# Side-chain chemistry at the interface of a minibinder and a bAvd-like domain

A helical surface that mixes exposed nonpolar side chains with acidic and basic ones poses an awkward chemical problem: a binder must cover the former while compensating the latter for any water it displaces. The site studied here, on a bAvd-like domain-containing protein from Planctomycetaceae, was such a surface. Every structure and binding outcome described below was predicted by computation rather than measured.

Target sequence: MNVPKTPLFVKTHDFVVWLLKHTQRFPKYLRHSYTNRLEGVAFEFEELILMANTLRGKQRQEFLSLADGKLLCLRGLLRYTIDLTLLGSNQFRFAAECVDELGRLLGAWQKGADR

Starting minibinder, 73 residues: MKTKRELVEEAIEEVYEYVGPLFEAMFYYQKIKEEAEKKGDKEKAEKAQQKMIQYVFQIMGAHKILKILYSLL

This is the structural model for those sequences.
């Protein structure tokens, strides 16, 4: 059974672009701490799945595991957006749903990656 | 007359135009790698993998540039 990798990459890229367009409106005093970290984790997640795509077997699984860890970090960082009133409730709900979908796609790939 | 913000936004768009083909190239070489593996052509598969990795590093470089540009807005 083929893992649906193309949707993962497309949806990840679209989410990262969406996120960057919203974080540029965050208060400047957060730029070099929270915002840089949030943006960095999002880019790192995309980079890790791209690297995993170039690999197979154990090395692929290592990068997929690191990507899963970055997705967990991303979920944690996104919670600050609602607590600090950086995103509205609709925007936060959209971001959370996007990250949930990325997690399901990543999980499906991890289950099939030994192929 | 373009403002500083408009110039930075144009640069961001140019980086996205640069990045799109990198993703396409990476997936193109993925197909070459997969076909070579089916045929047992290990040398061609390894060369295609090296190309894929090169495009991923270029994407990572573009991500650094995007972070800089967004910080200027």

The starting binder laid two helices across the site. Its Phe23, Met26, Val56 and Ile59 gathered around target Leu50, while its His63, Leu66 and Lys67 covered target Phe43. At one end, binder Lys33 and Glu37 faced target Arg56; at the other, binder Tyr70 rested against target Leu20 and Gln24. A script chose the changes, and each variant was built from and compared with the best design so far, termed the incumbent.

## The Arg56 loop and the surfaces around Phe43 and Phe9 of the target

Under Glu37Lys, predicted binding to the target was impaired. Glu37, in the binder's first helix, had formed a salt bridge with target Arg56, whereas lysine placed a positive charge beside that arginine, and the binder shifted on the target. Exchanging attraction for repulsion was the likely cause, and the starting design remained the incumbent.

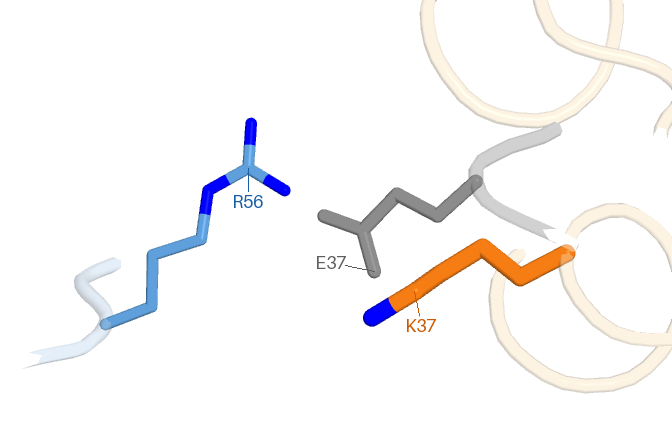
Glu37Lys beside target Arg56, with the old side chain in gray, the new one in orange and the target in blue. Throughout, dashed lines are the polar contacts of just the one model drawn; the discussion ignores those that don't recur across predictions.

Relative to the incumbent, Tyr16Phe/Lys67Arg gave a better predicted binder. In the second helix, Arg67 kept the lysine's contact with target Phe43 and added packing on target Gly40 and a salt bridge to target Glu44. In the first, Tyr16 had packed against target Val17, whereas Phe16 only grazed that valine and target Leu20. The broad guanidinium group plausibly suited a surface with aromatic and acidic neighbours, although neither change was tested alone. Both were carried forward.

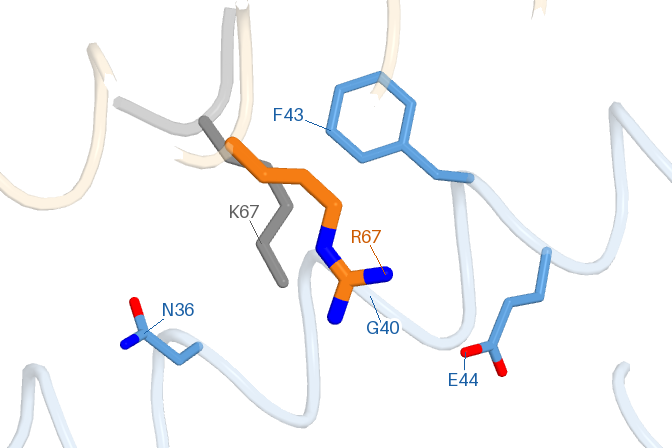
Lys67Arg with target Asn36, Gly40, Phe43 and Glu44.

Computed against the incumbent, Val19Asn/Phe27Asp was negative for binding. Both first-helix positions disengaged: Val19 had lightly touched target His13, and Phe27 had packed against target Phe9. A short carboxylate is costly to desolvate and a poor partner for a phenyl ring, so the lost aromatic contact probably mattered, though its share could not be isolated. The pair was discarded.

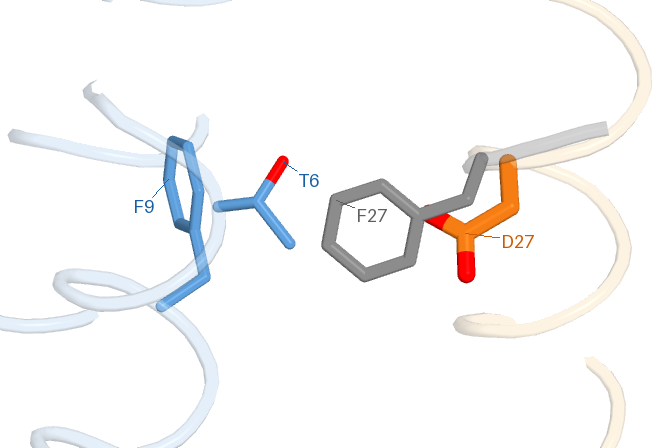
Phe27Asp with target Thr6 and Phe9.

Lys33Arg appeared to leave the modelled affinity higher. The lysine had sat near target Arg56 and Arg60, both of like charge. Arginine kept those neighbours but also hydrogen-bonded to the backbone of target Asn53 and Thr54, where a helix ended. Carbonyls at a helix end often lack partners, and the reach of arginine may have let it satisfy them. This variant became the incumbent.

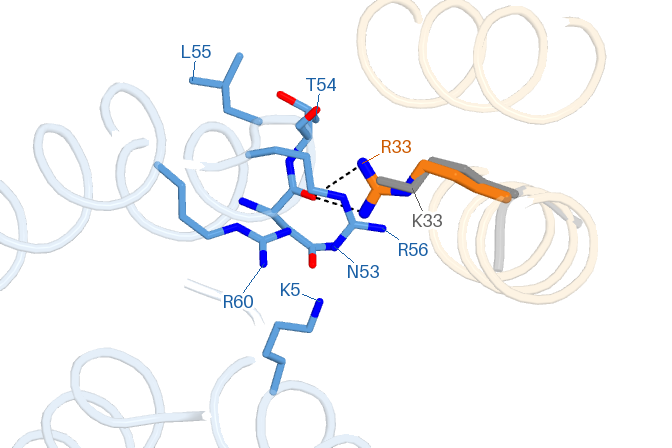
Lys33Arg with target Asn53, Thr54, Arg56 and Arg60.

Predicted binding was preserved under Gln30Ser. Binder Gln30 had hydrogen-bonded to target Asn53, which the shorter serine scarcely reached. That bond apparently contributed little on balance, perhaps because water could replace it. The incumbent kept glutamine.

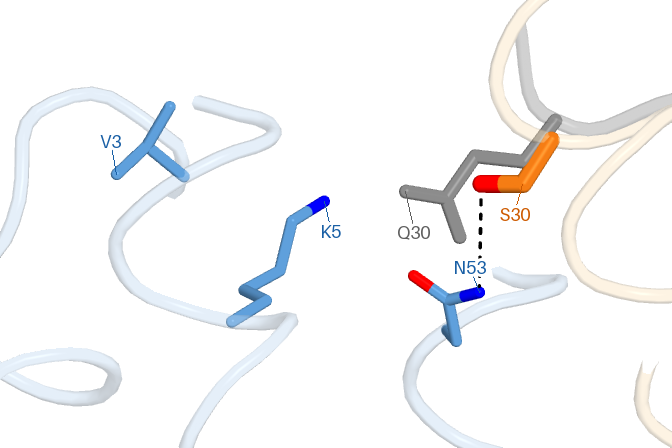
Gln30Ser with target Val3, Lys5 and Asn53.

Arg33Leu/Ser71Arg yielded a binder predicted to be about equivalent to the incumbent. Leu33 gave up the backbone hydrogen bonds but also removed a positive charge from beside target Arg56 and Arg60. Binder position 71 traded a hydrogen bond to target Asn36 for packing on target His32, and binder Glu34 gained a salt bridge to target Lys5. Gains and losses may have cancelled, and neither change was retained.

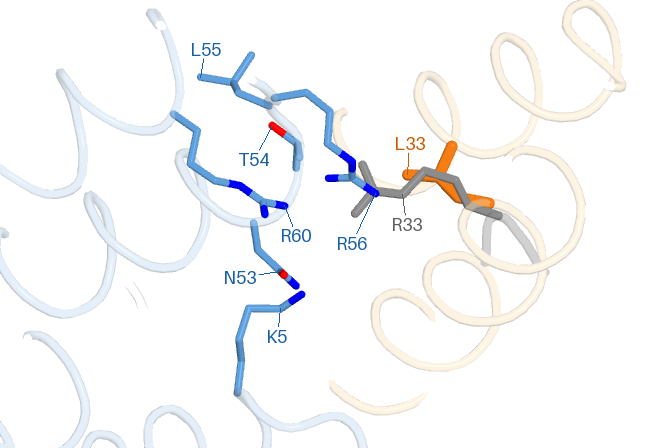
Arg33Leu with target Lys5, Asn53, Thr54, Arg56 and Arg60.

## The face of the binder's second helix

The computed outcome of Val56Ala/His63Lys was strongly negative for binding. Binder Val56 had packed against target Leu50 and Met51, whereas alanine merely brushed target Leu50 and Thr54. Binder His63 had lain against target Phe43, Glu46 and Glu47, hydrogen-bonding to the last. Lysine left Glu47, forming a salt bridge to target Glu46 and a hydrogen bond to target His13. These new polar contacts evidently did not repay the losses, to which either change could have contributed, and the incumbent stood.

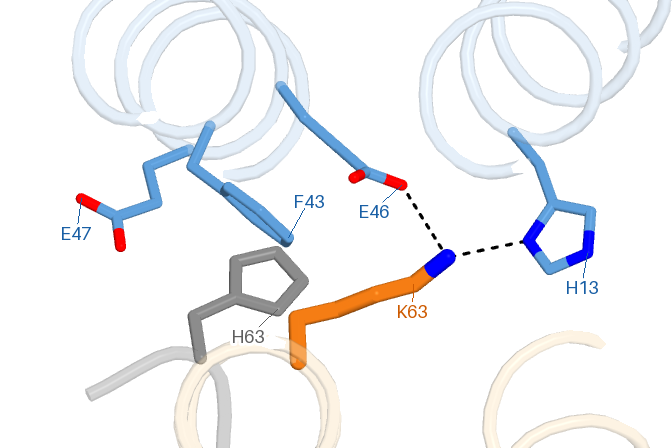
His63Lys, from Val56Ala/His63Lys, with target His13, Phe43, Glu46 and Glu47.

His63Lys/Ser71Arg seemed to leave the predicted affinity far lower. Lys63 again abandoned target Glu47 while bonding to target Glu46 and His13, Arg71 lost the serine's hydrogen bond to target Asn36, and the binder moved. Since Ser71Arg had been tolerated in another pairing, the lysine common to both large losses was the likelier culprit, although it was never tested alone. A flexible cation may have been a poor substitute for a ring, even beside acidic residues. Both changes were rejected.

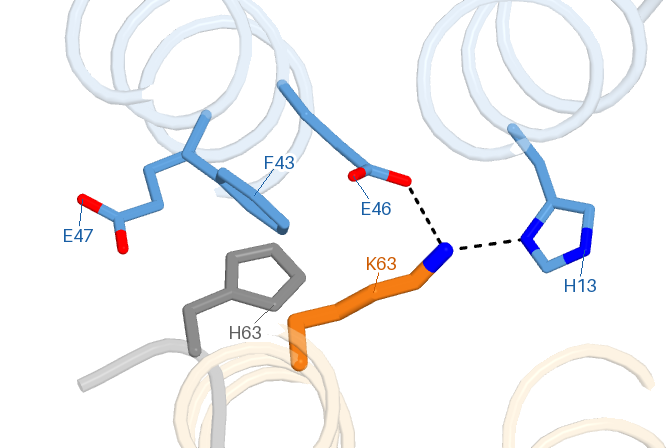
His63Lys, from His63Lys/Ser71Arg, with target His13, Phe43, Glu46 and Glu47.

Under Met52Phe/Tyr70Trp, modelled binding was severely impaired. Binder Phe52 kept the methionine's contacts and also reached target Phe9. Binder Trp70 still covered target Leu20 and Gln24, and gained a hydrogen bond to target Glu39 while its backbone lost one to target Arg31. Elsewhere, binder Arg33 and Gln49 lost their bonds to the backbone of target Thr54, and binder Val56 parted from target Met51. The larger rings may have disturbed the seating of the helices, but the contacts did not clearly explain so large a loss. Neither change was kept.

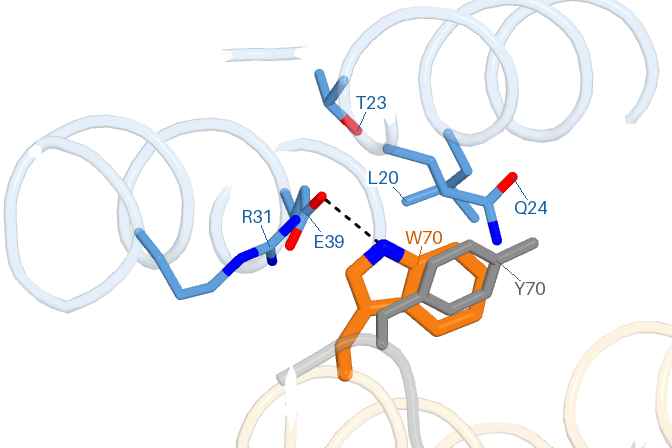
Tyr70Trp with target Leu20, Gln24, Arg31 and Glu39.

## The target patch from Leu50 to Thr54

Relative to the incumbent, Val56Pro made a poorer predicted binder. Proline packed on target Leu50 and Thr54 but lacked the valine's contact with target Met51, and binder Phe23 lost its packing on target Glu46 and Leu50. Proline has no amide hydrogen and may have distorted the second helix. Like alanine before it, it may also have filled this nonpolar patch less well. Valine was retained.

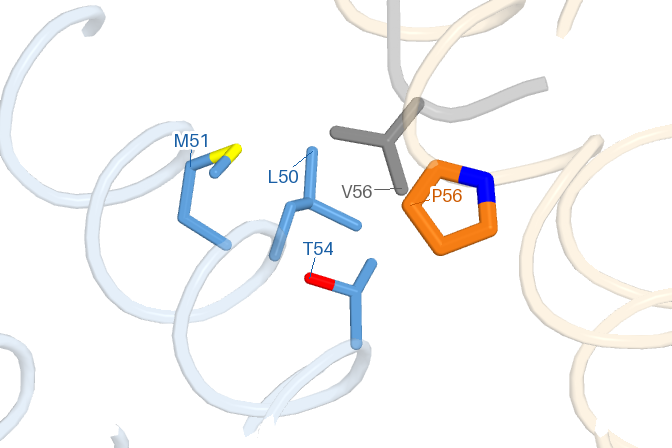
Val56Pro with target Leu50, Met51 and Thr54.

Met26Tyr, computed against the incumbent, was positive for binding. The first-helix methionine had only skimmed target Leu50 and Asn53. Tyrosine packed against Leu50 and hydrogen-bonded to its backbone, as well as to target Asn53 and Thr54. A nonpolar ring tipped with a hydroxyl plausibly matched this boundary between hydrophobic and polar surface, outweighing losses such as the bond from binder Gln49 to the backbone of target Thr54. The change entered the incumbent.

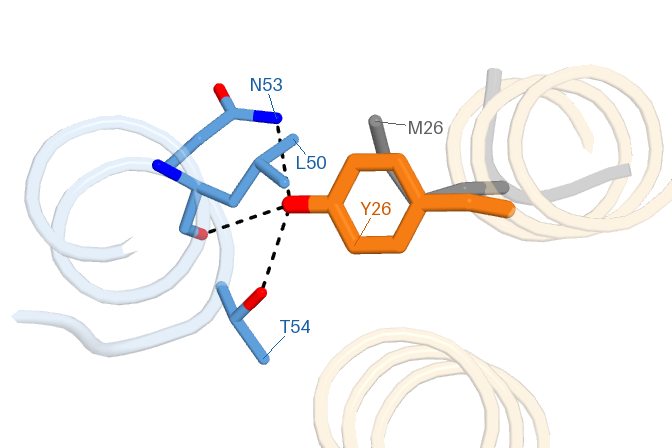
Met26Tyr with target Leu50, Asn53 and Thr54.

Ile53Thr appeared to leave the expected affinity about where it was. Binder Ile53 had packed on target Thr54, which the smaller side chain hardly touched. Binder Tyr26 and Gln49 now packed on that residue and may have compensated. The incumbent was unchanged.

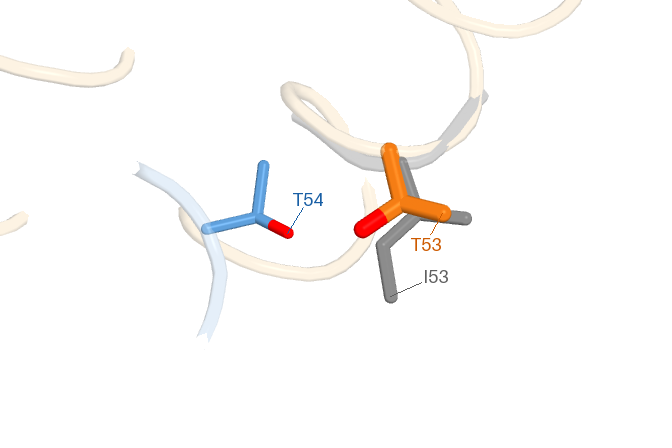
Ile53Thr beside target Thr54.

## The ends of the binder chain and the flanks of its helices

Computed binding was maintained under Arg5Lys. Near the binder's amino terminus, Arg5 had made only glancing contact with target Gln24, and lysine found no lasting partner. With the charge conserved, there was presumably little to lose. Arginine stayed.

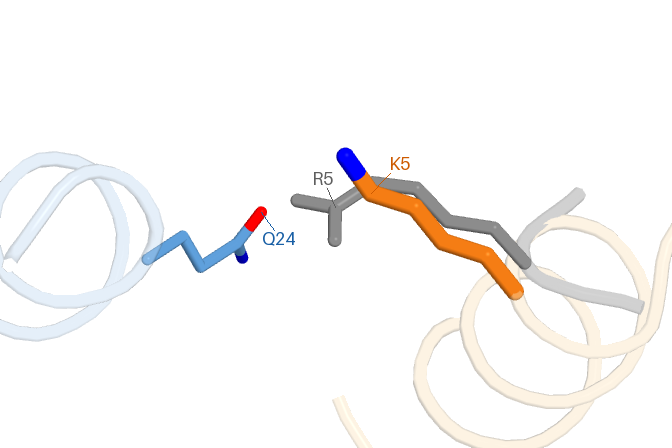
Arg5Lys with target Gln24.

Ser71Trp produced a binder predicted to be on a par with the incumbent. Binder Ser71 by now lay only loosely against target Arg31, His32 and Asn36. Tryptophan packed on the latter two, and its backbone hydrogen-bonded to the histidine. The added contacts brought no evident benefit, possibly because the indole remained partly exposed, and the change was not adopted.

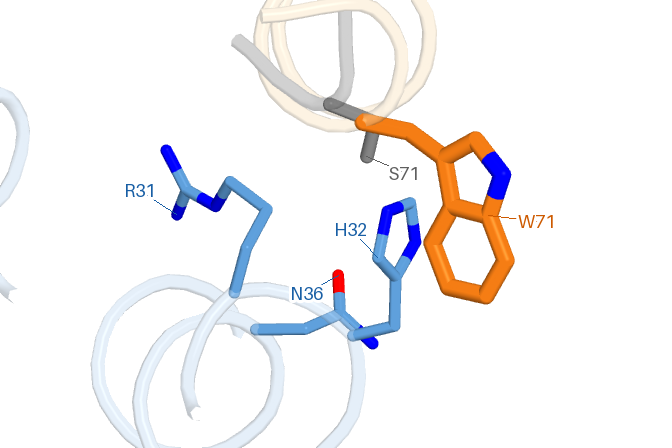
Ser71Trp with target Arg31, His32 and Asn36.

The computed effect of His63Phe on binding was essentially flat. Phenylalanine packed against target Phe43, Glu46 and Glu47 without the histidine's hydrogen bond to Glu47. Set beside the lysine variants, this suggested that binder position 63 depended more on a ring lying across target Phe43 and Glu47 than on polar bonding. Histidine remained in the incumbent.

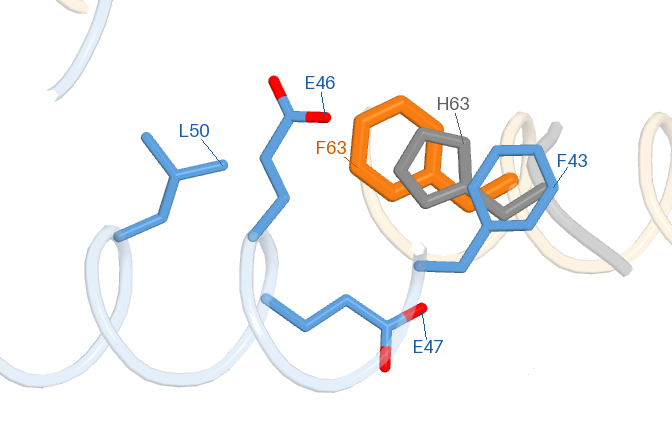
His63Phe with target Phe43, Glu46, Glu47 and Leu50.

Leu73Gln seemed to leave the modelled affinity much as before. At the binder's carboxyl terminus, leucine and glutamine alike only brushed target Gln24 and Lys28, so polarity probably mattered little there. Leucine was kept.

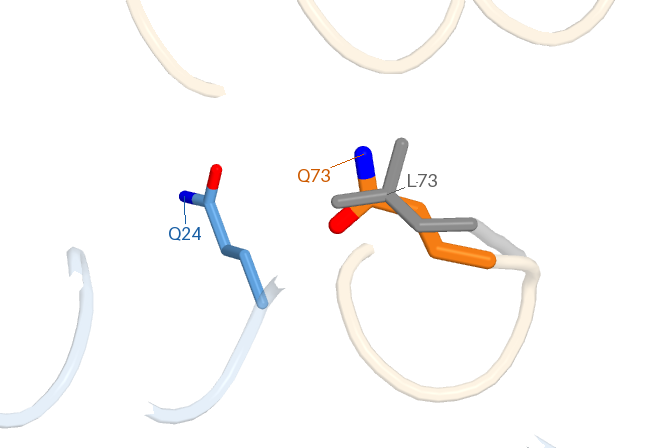
Leu73Gln with target Gln24.

Under Arg5Lys/Glu9Lys, predicted binding was preserved. Binder position 5 lost its faint contact with target Gln24, while position 9, previously unengaged, acquired one. This charge reversal, unlike Glu37Lys, broke no salt bridge to the target, which may explain why it was tolerated. The pair was not carried forward.

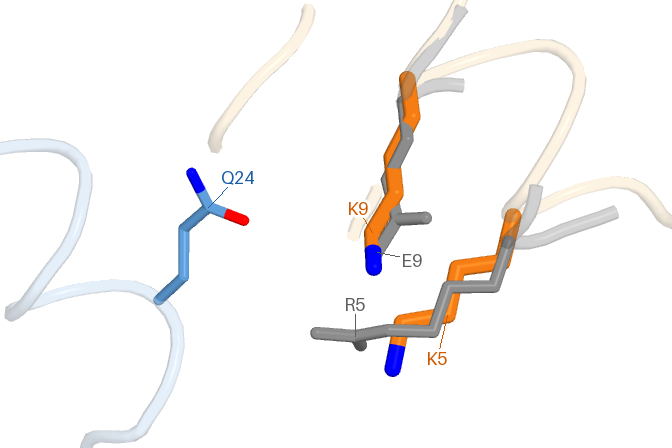
Arg5Lys/Glu9Lys with target Gln24.

Compared with the incumbent, Glu24Gln gave a roughly equivalent predicted binder. Neither side chain at this first-helix position engaged the target consistently, and the small rearrangements elsewhere, several of them around target Thr54, apparently balanced out. The incumbent stood.

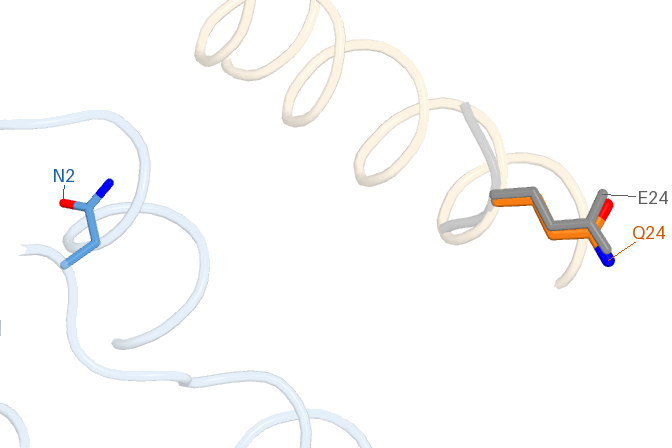
Glu24Gln with target Asn2.

## The assembled interface

The best design overall carried Tyr16Phe/Met26Tyr/Lys33Arg/Lys67Arg. It was predicted to bind far better than the starting design, and its interface was modelled with confidence.

Final sequence: MKTKRELVEEAIEEVFEYVGPLFEAYFYYQKIREEAEKKGDKEKAEKAQQKMIQYVFQIMGAHKILRILYSLL

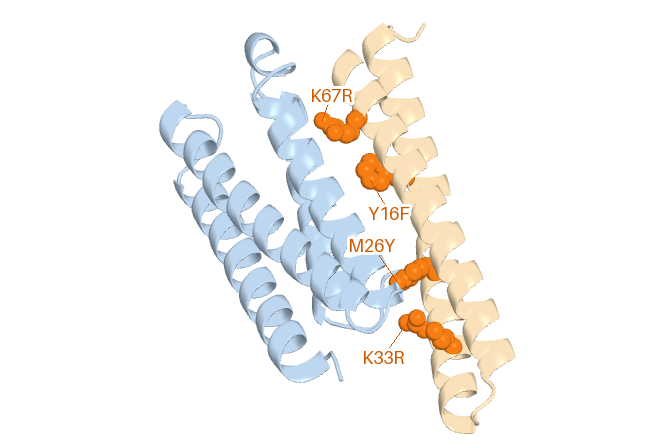
The whole final complex, with the target in pale blue, the binder in pale orange and the side chains that differ from the start as orange spheres.

The predictions favored a nonpolar core, with binder Phe23, Val56 and Ile59 around target Leu50, flanked by binder Phe27 on target Phe9 and binder Phe16 and Tyr70 on target Leu20. Target Phe43 was covered by binder Leu66, Arg67 and a ring at position 63, where histidine and phenylalanine served about equally. Arg67, which entered together with Phe16, ended up bonded to the backbone of target Asn36, and its earlier salt bridge did not persist. The gains traceable to single changes came from Tyr26 and Arg33, long hydrogen-bond donors that reached the helix end at target Asn53 and Thr54. An acidic residue was preferred to a basic one at binder position 37, opposite target Arg56.

The predictions disfavored proline at binder position 56 and, on the evidence of paired changes only, lysine at 63, alanine at 56, small polar residues at 19 and 27, and larger aromatic side chains at 52 and 70. Binder positions 5, 9, 24, 30, 53, 71 and 73 each accepted a substitution without evident gain. On the whole, the models favored keeping the central packing intact and adding hydrogen bonds at its polar border.